Student: Which surface does this nanobody cover on its target, the ribosomal subunit interface protein from Magnetovibrio?
Target: MQVPVQVSFHGCDHSDAIQSLILDRIDKIEAKYGRFTHCRVVVELPHKSPTQGKLFHINIDMGVPGSGDIVHHDRGQNPAHEDVHVALRDAFGAVENQLDKVLTKRRDEQRKAVS
Starting binder: QVQLVESGGGLVRTGGSLRLSCAASGSTSDILFTKWYRQAPGLQREWIATISGRGTVFYASSVEGRFTGSRENEETVYLYLNNLEPEDTAVYYCEVANKRTKARYWGQGTQVTVSS

Backbone model:
Amino acid sequence: MQVPVQVSFHGCDHSDAIQSLILDRIDKIEAKYGRFTHCRVVVELPHKSPTQGKLFHINIDMGVPGSGDIVHHDRGQNPAHEDVHVALRDAFGAVENQLDKVLTKRRDEQRKAVS
Amino acid sequence: QVQLVESGGGLVRTGGSLRLSCAASGSTSDILFTKWYRQAPGLQREWIATISGRGTVFYASSVEGRFTGSRENEETVYLYLNNLEPEDTAVYYCEVANKRTKARYWGQGTQVTVSS
Repeated sequence: MQVPVQVSFHGCDHSDAIQSLILDRIDKIEAKYGRFTHCRVVVELPHKSPTQGKLFHINIDMGVPGSGDIVHHDRGQNPAHEDVHVALRDAFGAVENQLDKVLTKRRDEQRKAVS
Repeated sequence: QVQLVESGGGLVRTGGSLRLSCAASGSTSDILFTKWYRQAPGLQREWIATISGRGTVFYASSVEGRFTGSRENEETVYLYLNNLEPEDTAVYYCEVANKRTKARYWGQGTQVTVSS
């Protein structure tokens, strides 16, 4: 059994499609980057002014063994994030970019210590 | 075909805790999600949690931090209800869907009653 992952929906309903999408992205991350110590995802549709429409905010907190936490918090005003699929793609993409940087640094430091 | 049995409901005081179980039998290898819903008298069913085959748990905001889901195996999931309030009084149901056929199966429900 993998480390438990928690996903929460605030201000919006779930759907099977969105839950499957999130699960697929988490599975891909684990397959590519290895186990994480925890993972929490919040899918939020906060109330906005009537003039801006409703923008999804995706927050991801992920623990990487031997490293600090990877944290992604949507705080921007990207109008494309009226589409939850785009918001999720962008959020997980940002986490993957951070993971690439963290694991590259770890491998470089491990190589120096061995040599 | 999948049969579902919920159990673990009962009468509890405000602030109390219960553990609900959802036991599936039959063709369980194709279960994609096991979901928990609840329905208070006169209200629509409310989704509260989803537990994936790998144990990822999705929560509605109404129960986040108070309820915890877990998967024991392919057939059995739990829902731990903590810090219960009278508003949590409802019949609690589990639902599974076959990932190949999309057929949905429900249990008969288990009553949770929270007294003040």

Tutor: It covers the target's edge strand from V5 to H10, the loop at H14, and a helix face from D16 to E30. Numbering is sequential along each chain, with no antibody scheme. All structures and binding changes here are computed, not measured.

Student: Is the binder worse after R54E, in CDR2, than at the start?

Tutor: Yes, it is predicted to bind far worse. The binder's R54 forms salt bridges with the target's D27 and E30, while the glutamate variant finds no reliable pose. An acid facing two acids probably trades attraction for repulsion.

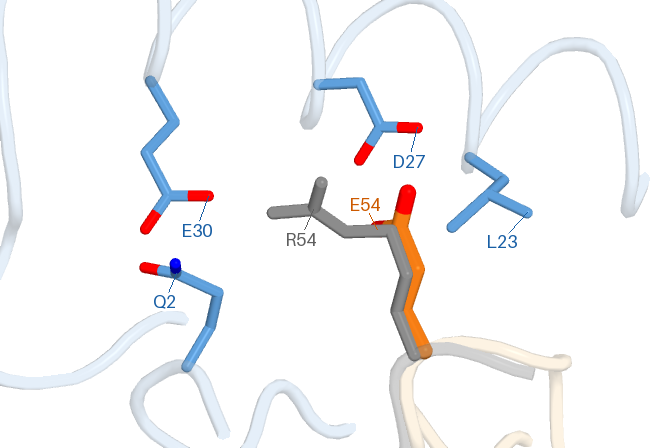
R54E laid onto the earlier pose near target D27 and E30, with the old side chain gray, the new one orange and target residues blue. In every panel, a dashed line is a polar contact in that particular model; the text counts only contacts that most of the models share.

Student: Which way does K35N, in CDR1, shift affinity?

Tutor: Predicted affinity drops sharply. The binder's K35 hydrogen-bonds to target H14 and pairs with D16. Asparagine is shorter and neutral, so it cannot make that salt bridge, which may be why the variant has no dependable placement.

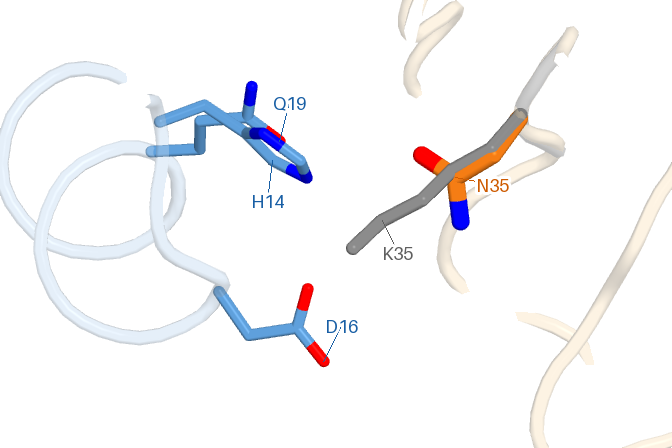
K35N laid onto the earlier pose, with target H14, D16 and Q19.

Student: Is the R54F version a better binder than the starting design?

Tutor: No, it is modelled as much poorer, with an uncertain pose. Phenylalanine keeps some of arginine's bulk but offers no charge to target D27 and E30, so size alone seems insufficient.

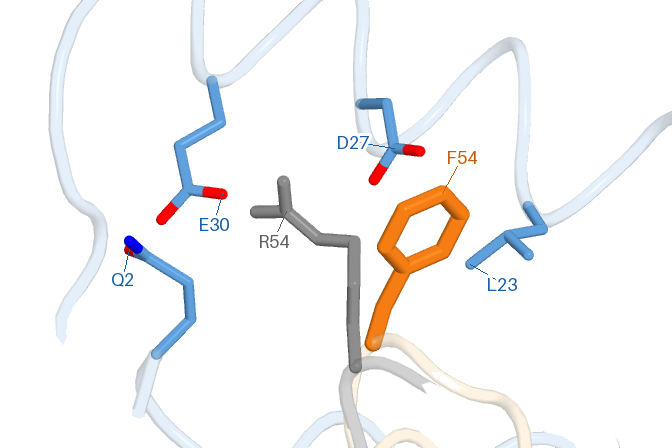
R54F laid onto the earlier pose, with target L23, D27 and E30.

Student: Does the R54L variant bind less well than the start?

Tutor: Yes, far less well in the prediction, and no clear pose emerges. Leucine might imitate the greasy stem of arginine, which rests against target D27, but it lacks the tip that forms the salt bridges.

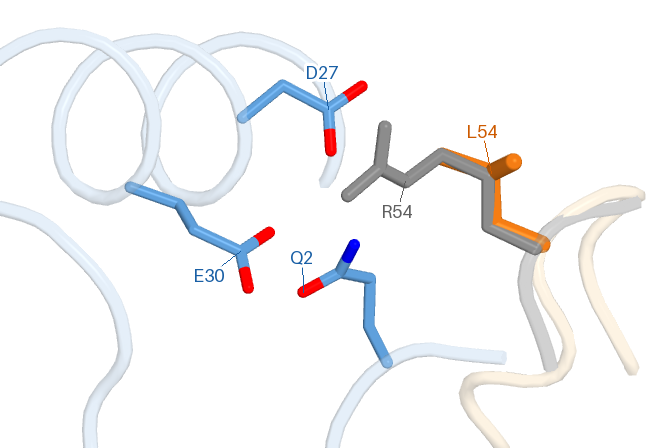
R54L laid onto the earlier pose, with target Q2, D27 and E30.

Student: What is the net effect of F58K, in CDR2?

Tutor: A large predicted loss. The binder's F58 nestles among target V7, F9, Q19 and I22, where strand meets helix. The lysine variant cannot be placed with confidence, plausibly because it removes a ring and puts a charge in a mostly hydrophobic site.

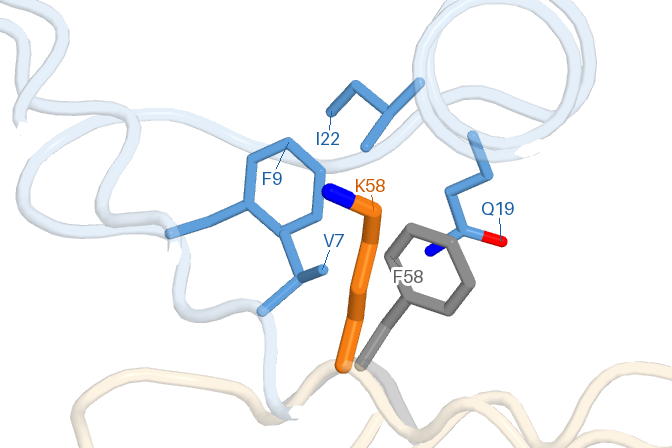
F58K laid onto the earlier pose, with target V7, F9, Q19 and I22.

Student: Is the binder worse after T56M, also in CDR2?

Tutor: No, it is predicted to bind better. Threonine touches only target V5, whereas methionine also reaches L23 and I26 on the helix. Its longer, flexible, nonpolar chain appears to suit the space between strand and helix. The T56M variant becomes the best design so far.

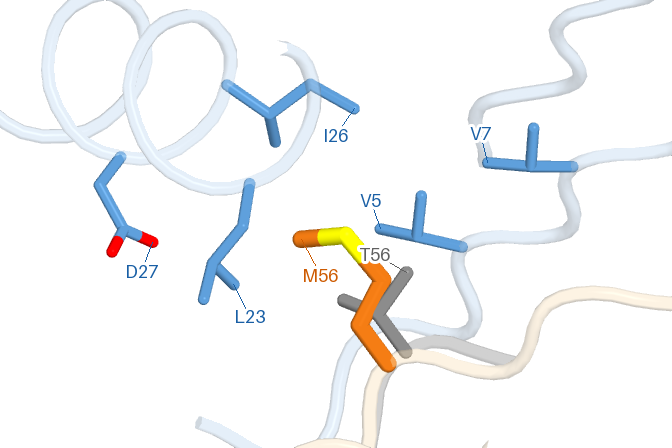
T56M with target V5, V7, L23, I26 and D27.

Student: With M56 in place, which way does R54E shift affinity?

Tutor: Steeply downward, by the prediction. In this design the binder's R54 pairs with target D27 alone, yet reversing its charge again leaves the pose unresolved. The added methionine contacts do not seem to compensate.

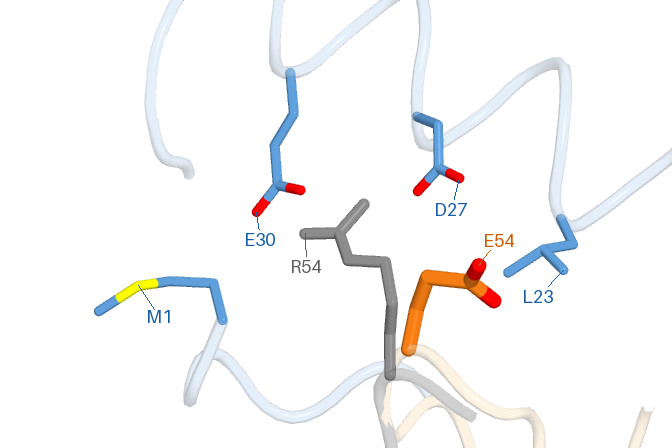
R54E laid onto the earlier T56M pose, with target L23, D27 and E30.

Student: Is the R54N version better than the best design so far?

Tutor: No, it is expected to bind much more poorly, and its position on the target is unclear. Asparagine can donate hydrogen bonds, but it has neither arginine's reach nor its charge for target D27. Polarity alone looks inadequate.

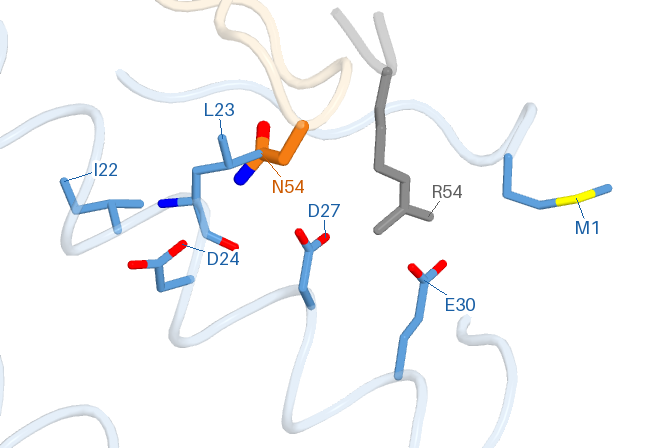
R54N laid onto the earlier pose, with target L23, D24, D27 and E30.

Student: Does the R54A variant bind less well?

Tutor: Yes, predicted binding is far weaker. The salt bridge to target D27 disappears, and alanine only grazes Q2, although the binder's M56 gains a contact with V7. Since alanine is unlikely to crowd anything, the loss of arginine itself is the probable cause.

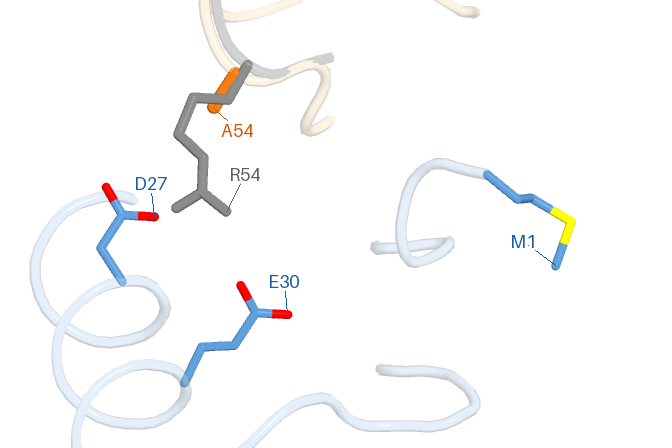
R54A with target M1, D27 and E30.

Student: What is the net effect of A97L, in CDR3?

Tutor: A net gain in predicted binding. Alanine has no lasting contact with the target, while leucine extends far enough to lie against D16. Even a charged residue has carbon atoms to cover, so leucine may fill a gap there. The best design so far now carries T56M/A97L.

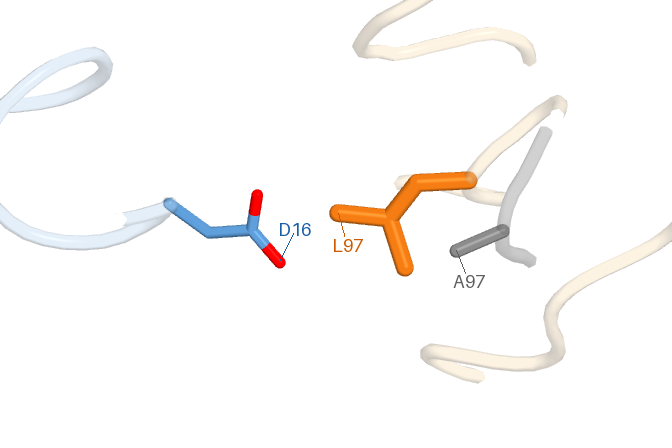
A97L with target D16.

Student: Is that binder worse after R104Q, also in CDR3?

Tutor: Yes, it is computed to bind worse. The binder's R104 makes a salt bridge with target D16, and neutral glutamine keeps no regular contact. The drop is smaller than for K35N, suggesting that R104 is the supporting partner of D16, though the two swaps have different backgrounds.

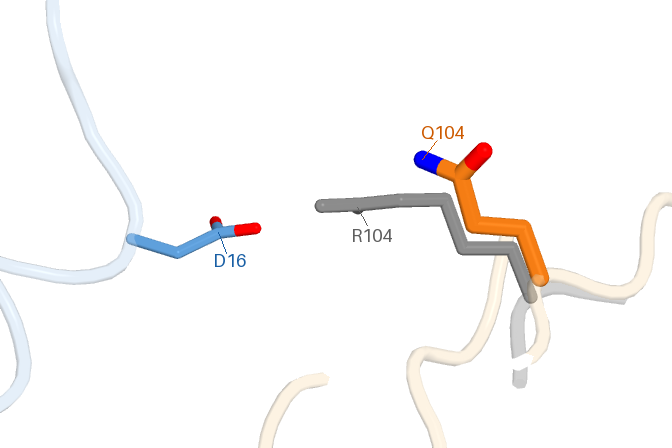
R104Q with target D16.

Student: Which way does T50Y, in CDR2, shift affinity?

Tutor: Affinity likely falls a long way. The binder's T50 sits against target Q19 and hydrogen-bonds to it, while the tyrosine variant yields no trustworthy pose. Tyrosine also has a hydroxyl, but carries it on a large ring that probably does not fit.

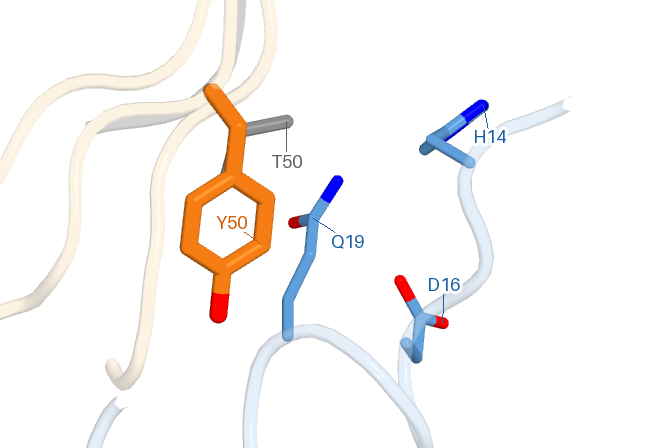
T50Y laid onto the earlier pose, with target H14, D16 and Q19.

Student: Is the R54Y version a better binder?

Tutor: No, it is predicted to be far poorer, with no settled pose. A hydroxyl could in principle hydrogen-bond to target D27, but it apparently cannot stand in for the salt bridge.

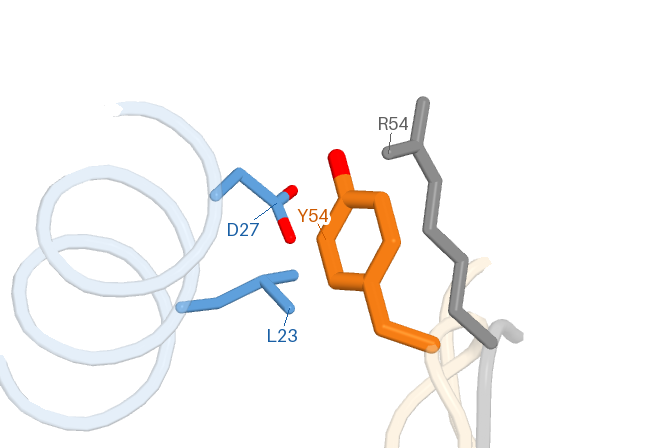
R54Y laid onto the earlier pose, with target L23 and D27.

Student: Does the T50K variant bind less well?

Tutor: Yes, much less well in the model, and the pose shifts. Lysine gives up threonine's hold on target Q19, pairs with D24 and D27, and contacts L23, including a hydrogen bond to its backbone. The binder's F58 also gains L23, but its F33 loses D16 and Q19, and its K35 loses the hydrogen bond to H14. The new salt bridges seem not to repay that disruption.

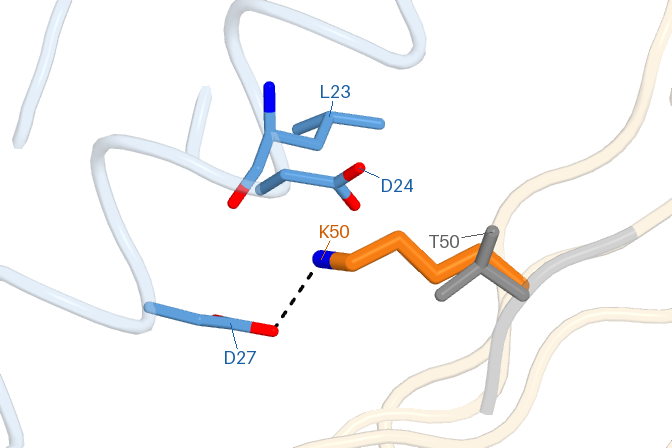
T50K with the old binder laid onto the new pose, and target L23, D24 and D27.

Student: What is the net effect of V57R, in CDR2?

Tutor: A predicted gain. Both residues make the same backbone hydrogen bonds to target V5 and V7. Elsewhere, the binder's R54 regains its salt bridge with E30, and its S52 loses contact with L23. The new side chain has no listed partner, so any benefit may be indirect. The best design so far becomes T56M/A97L/V57R.

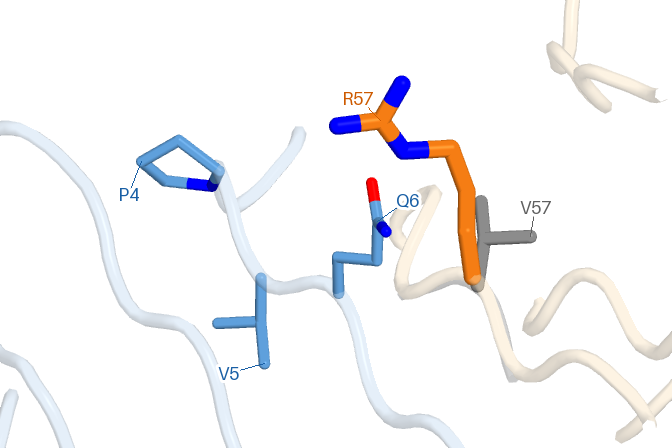
V57R with target P4, V5 and Q6.

Student: Is that binder worse after R57W?

Tutor: Yes, predicted binding is far worse. The backbone bonds to target V5 and V7 persist and the binder's M56 gains V7, but its R54 loses E30. That bridge is also absent before V57R, so the contacts do not fully explain such a large drop.

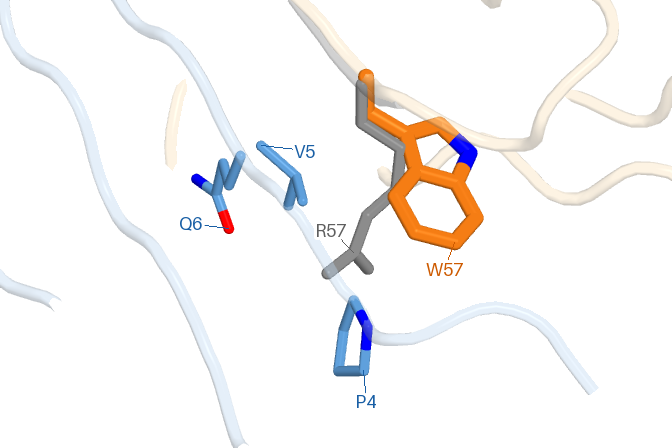
R57W with target P4, V5 and Q6.

Student: Which way does M56W shift affinity?

Tutor: Strongly downward in the prediction. Methionine here touches target V3, V5, L23 and I26. Tryptophan keeps all but V3 and adds D27. The rigid ring may fit less well, or crowd the acid that the binder's R54 uses, but the contacts leave the cause open.

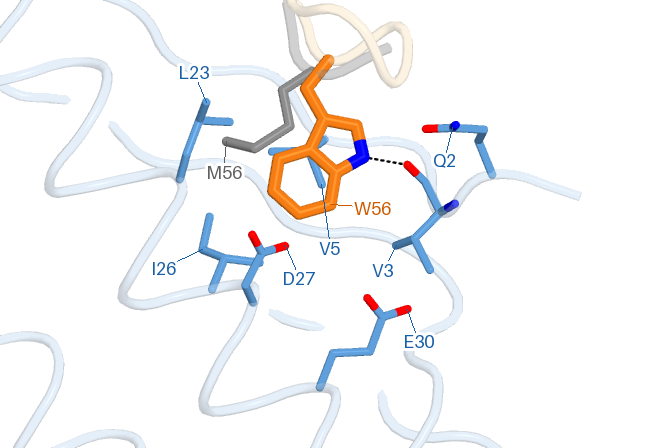
M56W with target V3, V5, L23, I26 and D27.

Student: Which design is best overall?

Tutor: T56M/A97L/V57R, which has a confidently modelled interface and is predicted to bind far better than the start.
Final binder: QVQLVESGGGLVRTGGSLRLSCAASGSTSDILFTKWYRQAPGLQREWIATISGRGMRFYASSVEGRFTGSRENEETVYLYLNNLEPEDTAVYYCEVLNKRTKARYWGQGTQVTVSS

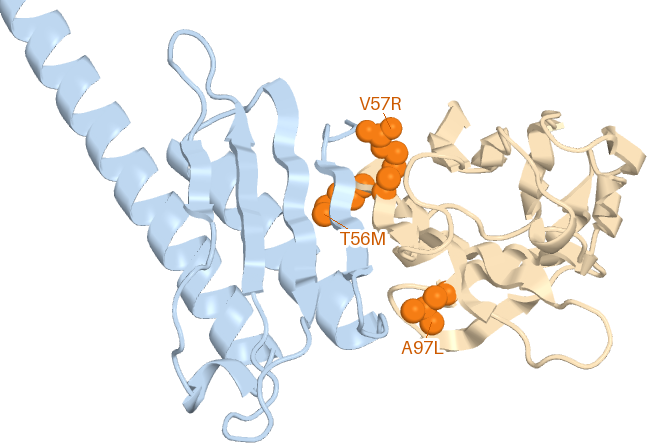
The final complex, with the target pale blue, the binder pale orange and the side chains changed by T56M/A97L/V57R as orange spheres.

Student: So what does this target want from a binder?

Tutor: The predictions favor positive charge facing both acidic ends of the helix face. That means binder R54 for target D27 and E30, and binder K35 and R104 for D16, with L97 lying against that same acid.

Along the target's edge strand, binder R57, Y59 and S61 pair backbone to backbone, and binder E64 bonds to target S8, H10 and R40, although only position 57 is varied among these. Arginine is preferred there to valine or tryptophan, for unclear reasons. Between strand and helix, the predictions favor hydrophobic side chains of fitting shape, namely aromatic F58 and flexible M56. Binder position 50 suits a small threonine that hydrogen-bonds to target Q19.

They disfavor acidic or neutral replacements for R54, neutralizing K35 or R104, lysine at 58, long or bulky residues at 50, and tryptophan at 56 or 57.